# Mutating an antibody Fv against the ycf28 HTH domain

The target is the crp-type helix-turn-helix (HTH) domain of the putative transcriptional regulator ycf28 from Porphyra purpurea: KSITNRLISLLLLLSEHNGISQNNGILIDLTITHKVLAQIIGSNRVSITRIISKLIHTKFISMQKKKVIIHDPI

The starting binder is an antibody Fv: VH: QVQLQQSGPRLVRPSQTLSLTCAISGDSISGSNARWSWIRQSPSRGLEWLGRTTLSKNRYNYYAVSVKSRITVNPDTSRNQFTLQLNSVTPEDTALYYCARERLRVGGLFEFDYWGQGTLVTVSS VL: QSALTQPASVSGSPGQSITISCTGTSSDVGLDIYVSWYQQHPDKAPKVLLYDVSTRPSGVSSRFSGSKSGNTASLTISGLQAEDQADYHCSSFYRLLARVFGGGTKLTVL

The site includes a helical face carrying target Asn5, Ile8, Leu12 and Glu16, and neighbouring strands and loops carrying target Ile26, Phe60, Ile70, Asp72 and Pro73. Initially, the heavy chain meets target Glu16 and Asp72, while light-chain leucines cover target Ile8, Phe60 and Ile70. Numbering is sequential along each chain and follows no antibody scheme. Every structure and binding outcome here is computed, not measured.

1. Heavy-chain Leu104→Trp with light-chain Asp32→Thr leaves predicted binding unchanged. The leucine only grazes target Leu13, whereas tryptophan lies against it and hydrogen-bonds to target Ser9. Threonine gives up a faint contact with target Ser2. Contacts are also gained and lost elsewhere, and the starting design remains the running best.

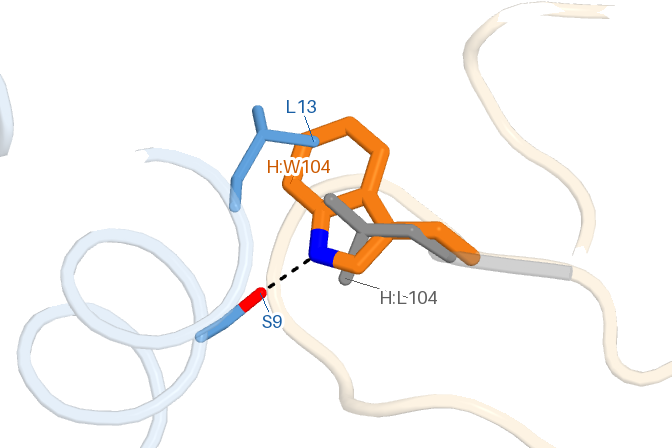
Heavy-chain Leu104→Trp, with the old side chain gray, the new one orange, and target Ser9 and Leu13 blue. The close-ups each come from a single predicted structure, whose polar contacts are dashed; the text follows the consensus of the predictions, so the two can differ.

2. Heavy-chain Gly107→Asp with light-chain Phe93→Leu improves predicted binding, and both mutations are carried forward. Like the glycine, the CDR-H3 aspartate only brushes target Lys1, but it may add electrostatic attraction. Light-chain position 93 has no consistent target contact before or after. This comparison cannot separate the two contributions.

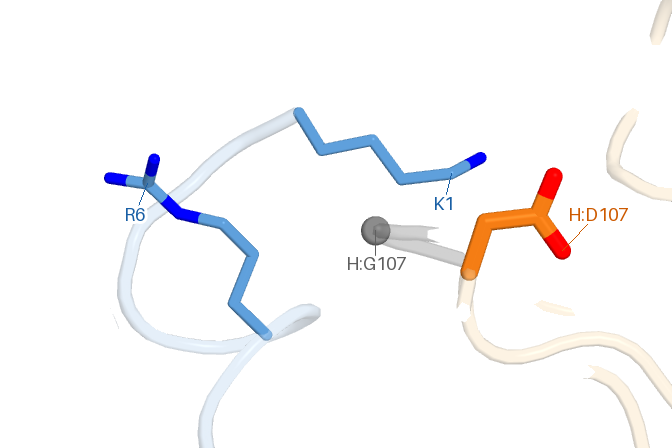
Heavy-chain Gly107→Asp with target Lys1 and Arg6.

3. Heavy-chain Thr54→Gln with light-chain Arg95→Gly has a neutral predicted effect, and neither is kept. Glutamine preserves the packing against target Glu16 and adds a hydrogen bond. Glycine loses the arginine's hydrogen bonds to the backbone of target Thr58 and Lys59, and most contact with target Phe60 and Pro73. The changes may cancel, or both may matter little.

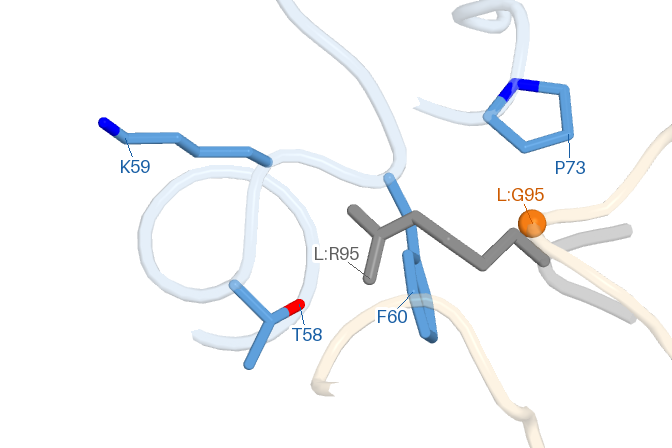
Light-chain Arg95→Gly with target Thr58, Lys59, Phe60 and Pro73.

4. Heavy-chain Asn33→Gly gives a poorer predicted binder and is discarded. The asparagine's marginal contact with target His17 disappears, which hardly explains the result. The surrounding loops may shift, since heavy-chain Arg35, Tyr60 and Leu104 all lose packing against the target.

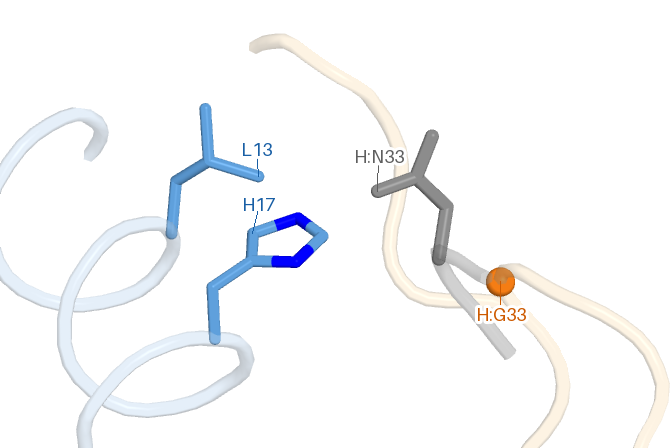
Heavy-chain Asn33→Gly with target Leu13 and His17.

5. Heavy-chain Asn33→Leu with light-chain Asp28→Trp reduces predicted binding, so design 2 stands. Where the old residues make little or no contact, leucine reaches target Leu13 and His17, and tryptophan rests on target Thr58 and Phe60. Packing on target Leu12 and Leu55 is lost elsewhere. Added hydrophobic contact evidently need not help, although neither mutation can be singled out.

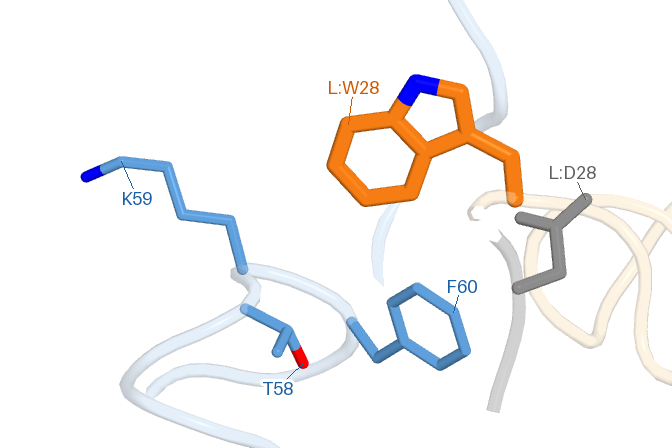
Light-chain Asp28→Trp with target Thr58, Lys59 and Phe60.

6. With light-chain Tyr34→Phe, predicted binding is unchanged, and the mutation is not retained. The tyrosine has no stable target contact in the running best. Without its hydroxyl, the ring settles against target Ile8 and Ser9, but heavy-chain contacts also rearrange, possibly offsetting this packing.

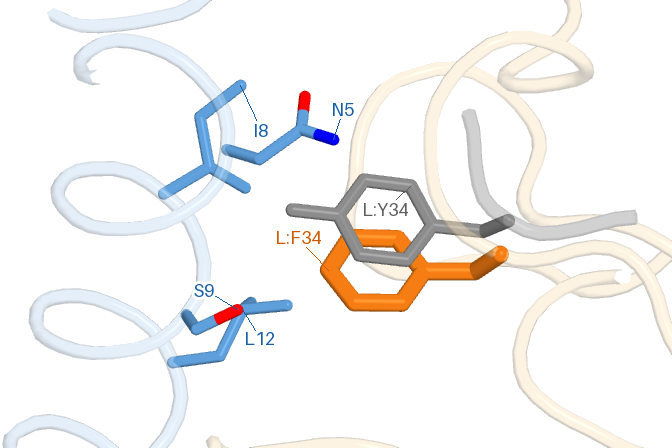
Light-chain Tyr34→Phe with target Asn5, Ile8, Ser9 and Leu12.

7. Light-chain Val29→Ile and Tyr34→Phe together give a comparable predicted binder, leaving design 2 in place. Valine touches target Lys54, Leu55 and Phe60. Isoleucine keeps only the last of these and joins the new phenylalanine on target Ile8, so hydrophobic contact is largely redistributed.

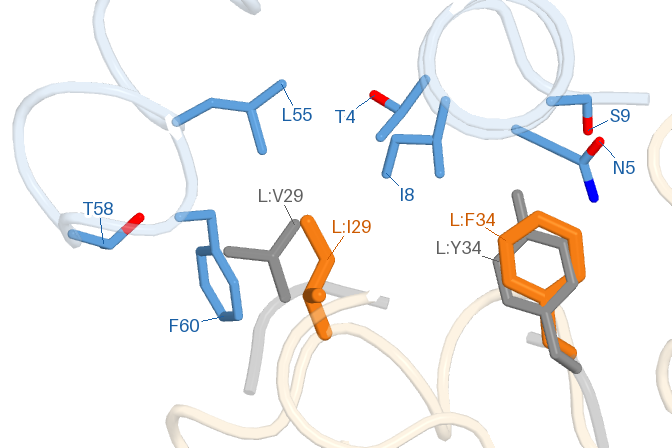
Light-chain Val29→Ile and Tyr34→Phe with target residues including Ile8, Leu55 and Phe60.

8. Light-chain Tyr34→Phe and Ala98→Thr have a positive predicted effect, and both enter the running best. Phenylalanine contacts target Asn5 and Ile8, which the tyrosine does not steadily reach. In CDR-L3, threonine fits against target Pro73, which alanine merely skims. Comparison with design 6 suggests that the threonine makes the difference, either alone or in partnership with the phenylalanine.

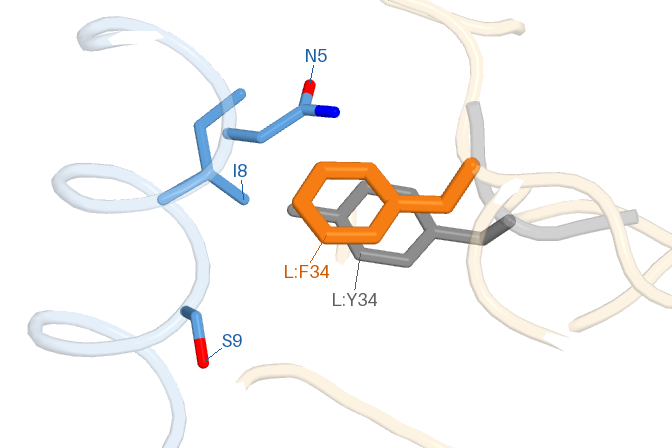
Light-chain Tyr34→Phe with target Asn5, Ile8 and Ser9.

9. The reversion heavy-chain Asp107→Gly reduces predicted binding. In the running best, the aspartate's backbone hydrogen-bonds to target Lys1, while glycine only brushes target Lys1 and Ser9. This isolates a benefit of aspartate, which is kept. It may restrain the loop or complement the lysine's positive charge.

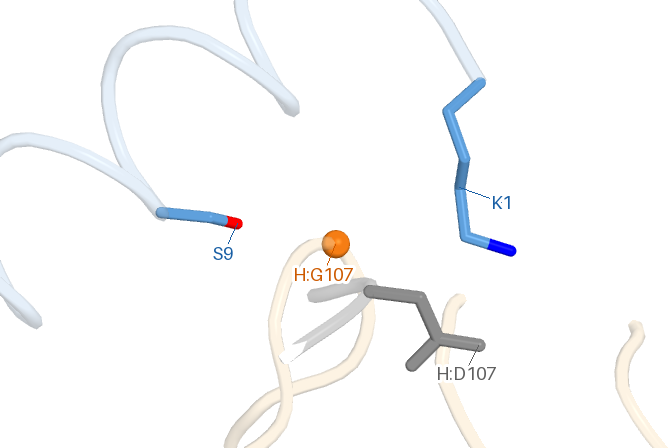
Heavy-chain Asp107→Gly with target Lys1 and Ser9.

10. Light-chain Ile33→Asn yields a better predicted binder and is carried forward. Isoleucine makes no lasting target contact, but the asparagine's backbone hydrogen-bonds to target Asn5, and neighbouring light-chain Asp32 gains a bond to the backbone of that same residue. Because the asparagine bonds through its main chain, the benefit probably comes from how CDR-L1 sits against the helix.

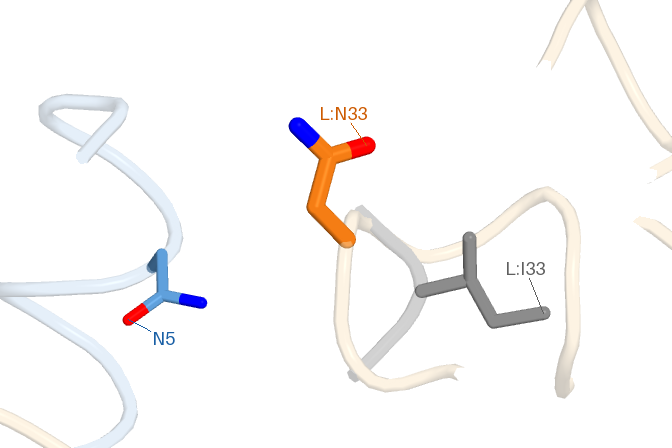
Light-chain Ile33→Asn with target Asn5.

11. Heavy-chain Tyr60→Ile makes no appreciable difference to predicted binding, so tyrosine stays. Its ring covers target Ser21, Gly25 and Ile26, and it hydrogen-bonds to target Asp72. Isoleucine loses that bond but lies against target Gly19 and Ile26, suggesting that a substantial hydrophobic side chain can suffice.

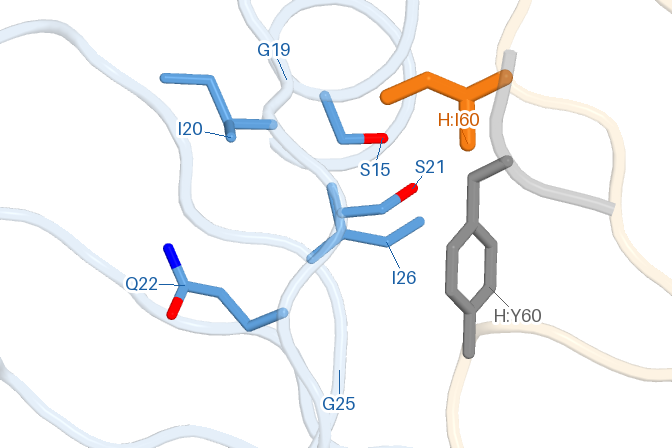
Heavy-chain Tyr60→Ile with target residues including Gly19, Ser21, Gly25 and Ile26.

12. Light-chain Phe34→Tyr and Thr98→Tyr greatly reduce predicted binding and are discarded. In the running best, phenylalanine meets target Asn5 and Ile8, and threonine meets target Pro73. The mutant cannot be placed reliably on the target, so there are no new contacts to interpret. Since tyrosine and phenylalanine perform alike in design 6, the bulk at light-chain position 98 is the likelier cause, though it is not isolated.

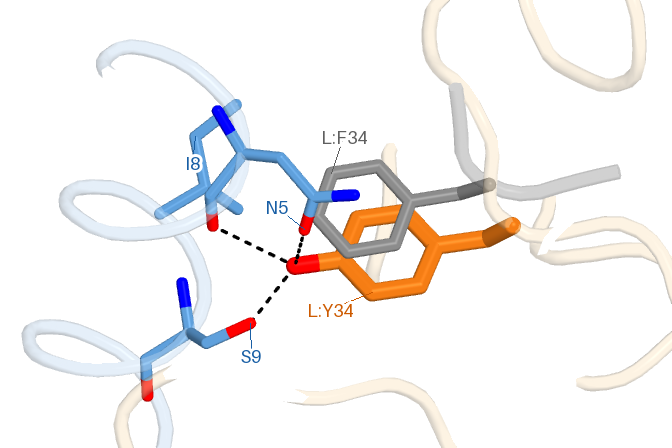
Light-chain Phe34→Tyr with target Asn5, Ile8 and Ser9.

13. For light-chain Arg95→Gly alone, the predicted effect is neutral, and design 10 remains the running best. Packing against target Phe60 and Pro73 dwindles, while heavy-chain Arg52 gains a salt bridge to target Glu16. The light-chain arginine appears dispensable despite its place in the interface.

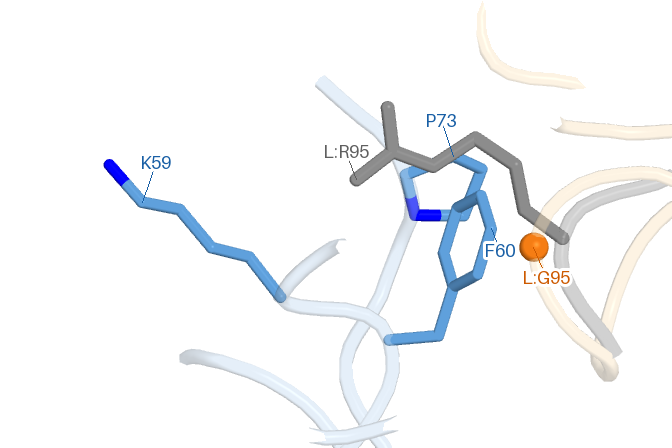
Light-chain Arg95→Gly with target Lys59, Phe60 and Pro73.

14. Light-chain Asp32→Gly improves predicted binding and joins the running best. Aspartate hydrogen-bonds to target Ser2 and the Asn5 backbone and rests against target Thr4 and Asn5, whereas glycine scarcely reaches Asn5. These local losses do not explain the gain. Glycine may let the Fv settle differently, since heavy-chain Arg52 gains a salt bridge to target Glu16 and heavy-chain Asn58 bonds backbone to backbone with target Ser21. However, both contacts also appear in design 13 without a net benefit.

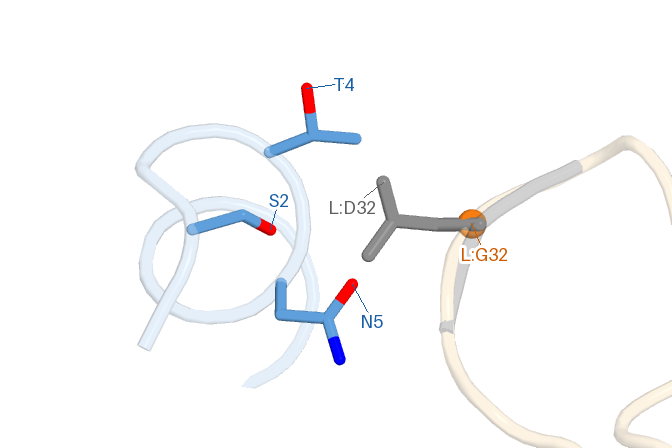
Light-chain Asp32→Gly with target Ser2, Thr4 and Asn5.

15. Heavy-chain Tyr60→Thr and Gly108→Tyr have a negative predicted effect, and neither is kept. Threonine loses the old ring's contacts with target Gly25, Ile26 and Asp72. The new tyrosine lies on target Ser9 and Leu12, where glycine only grazes Ser9. Lost packing in CDR-H2, added bulk in CDR-H3, or both could be responsible.

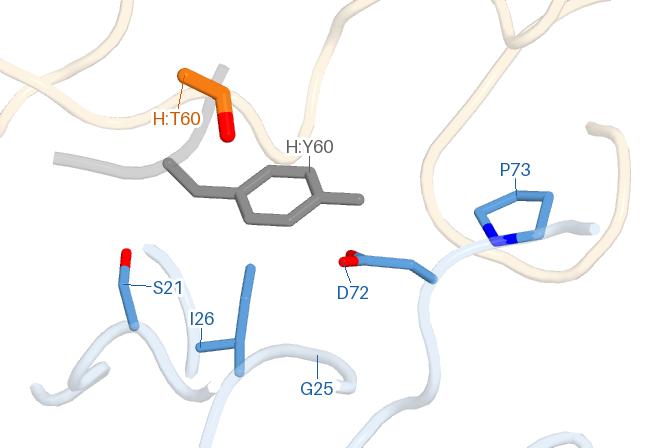
Heavy-chain Tyr60→Thr with target Ser21, Gly25, Ile26, Asp72 and Pro73.

16. Light-chain Arg95→Gly and Thr98→Tyr give a far poorer predicted binder and are dropped. Glycine again sheds packing on target Phe60 and Pro73. Tyrosine extends beyond the threonine's contact with target Pro73 to reach Ile74 and hydrogen-bond to Asp72, yet heavy-chain Arg35 and Arg52 lose their salt bridges to target Glu16. As the glycine is tolerated in earlier designs, the large ring probably displaces the Fv.

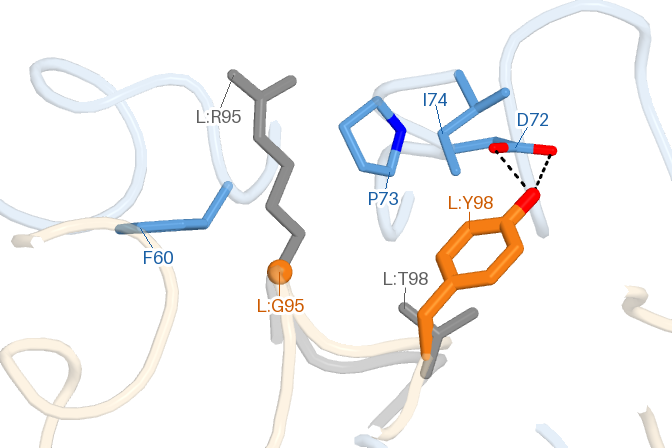
Light-chain Arg95→Gly and Thr98→Tyr with target Phe60, Asp72, Pro73 and Ile74.

17. Heavy-chain Leu109→Tyr with light-chain Leu96→Val probably reduces predicted binding, and the running best is retained. Tyrosine contacts target Leu12 just as leucine does. The shorter valine keeps target Ile8 and Ile70 but no longer reaches Phe60, and heavy-chain Arg52 loses its salt bridge. Thinner hydrophobic coverage is a plausible cause, but the mutations are not tested separately.

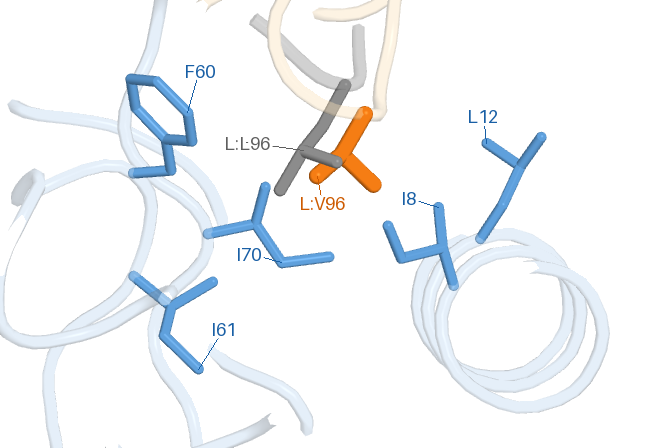
Light-chain Leu96→Val with target Ile8, Leu12, Phe60, Ile61 and Ile70.

18. With heavy-chain Ser56→Gly and Leu104→Thr, predicted binding is unchanged, and neither is adopted. Glycine loses the serine's hydrogen bond to target Glu16, and threonine retains little of the leucine's contact with target Leu13. Heavy-chain Leu55 may compensate by packing against target Glu16 and bonding to it through its own backbone.

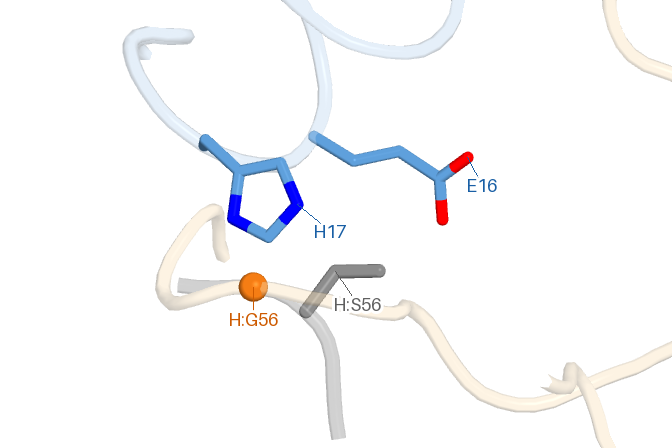
Heavy-chain Ser56→Gly with target Glu16 and His17.

Design 14 is the best overall, a far better predicted binder than the start, with a confidently modelled interface. It carries heavy-chain Gly107→Asp and light-chain Asp32→Gly, Ile33→Asn, Tyr34→Phe, Phe93→Leu and Ala98→Thr.

Its sequence is: VH: QVQLQQSGPRLVRPSQTLSLTCAISGDSISGSNARWSWIRQSPSRGLEWLGRTTLSKNRYNYYAVSVKSRITVNPDTSRNQFTLQLNSVTPEDTALYYCARERLRVDGLFEFDYWGQGTLVTVSS VL: QSALTQPASVSGSPGQSITISCTGTSSDVGLGNFVSWYQQHPDKAPKVLLYDVSTRPSGVSSRFSGSKSGNTASLTISGLQAEDQADYHCSSLYRLLTRVFGGGTKLTVL

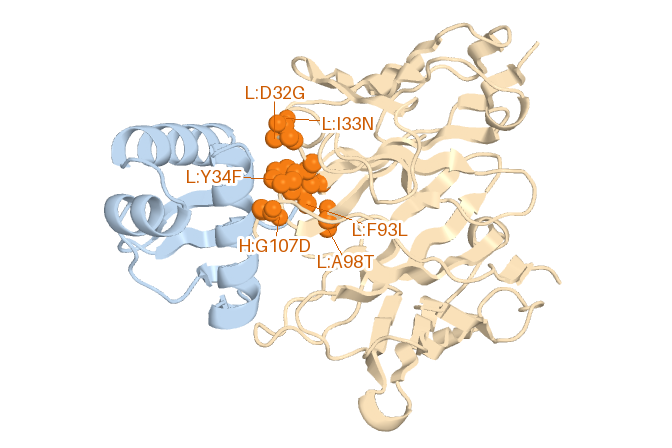
The whole final complex, with the target pale blue, the binder pale orange, and side chains that differ from the start as orange spheres.

For this target, the predictions favor hydrophobic packing flanked by polar anchors. Light-chain Leu31, Phe34, Leu96 and Leu97 together cover target Ile8, Ile26, Phe60 and Ile70, and heavy-chain Leu109 covers target Leu12. Heavy-chain Arg35 and Arg52 supply positive charge to target Glu16, while either tyrosine or isoleucine at heavy-chain position 60 suits target Ile26. Near the target's N terminus, the preference is for light-chain Gly32 and Asn33 beside target Asn5, and for aspartate over glycine at heavy-chain position 107. Beside target Pro73, light-chain position 98 is best served by a modest side chain such as threonine.

The predictions argue most strongly against tyrosine at light-chain position 98, which both of the most impaired designs share. They also disfavor replacing heavy-chain Asn33 and, on the weaker evidence of paired mutations, threonine at heavy-chain position 60 or valine at light-chain position 96. Light-chain position 95 and heavy-chain position 104 appear tolerant. Enlarging a residue to tyrosine or tryptophan often adds contacts, but no design that does so improves predicted binding.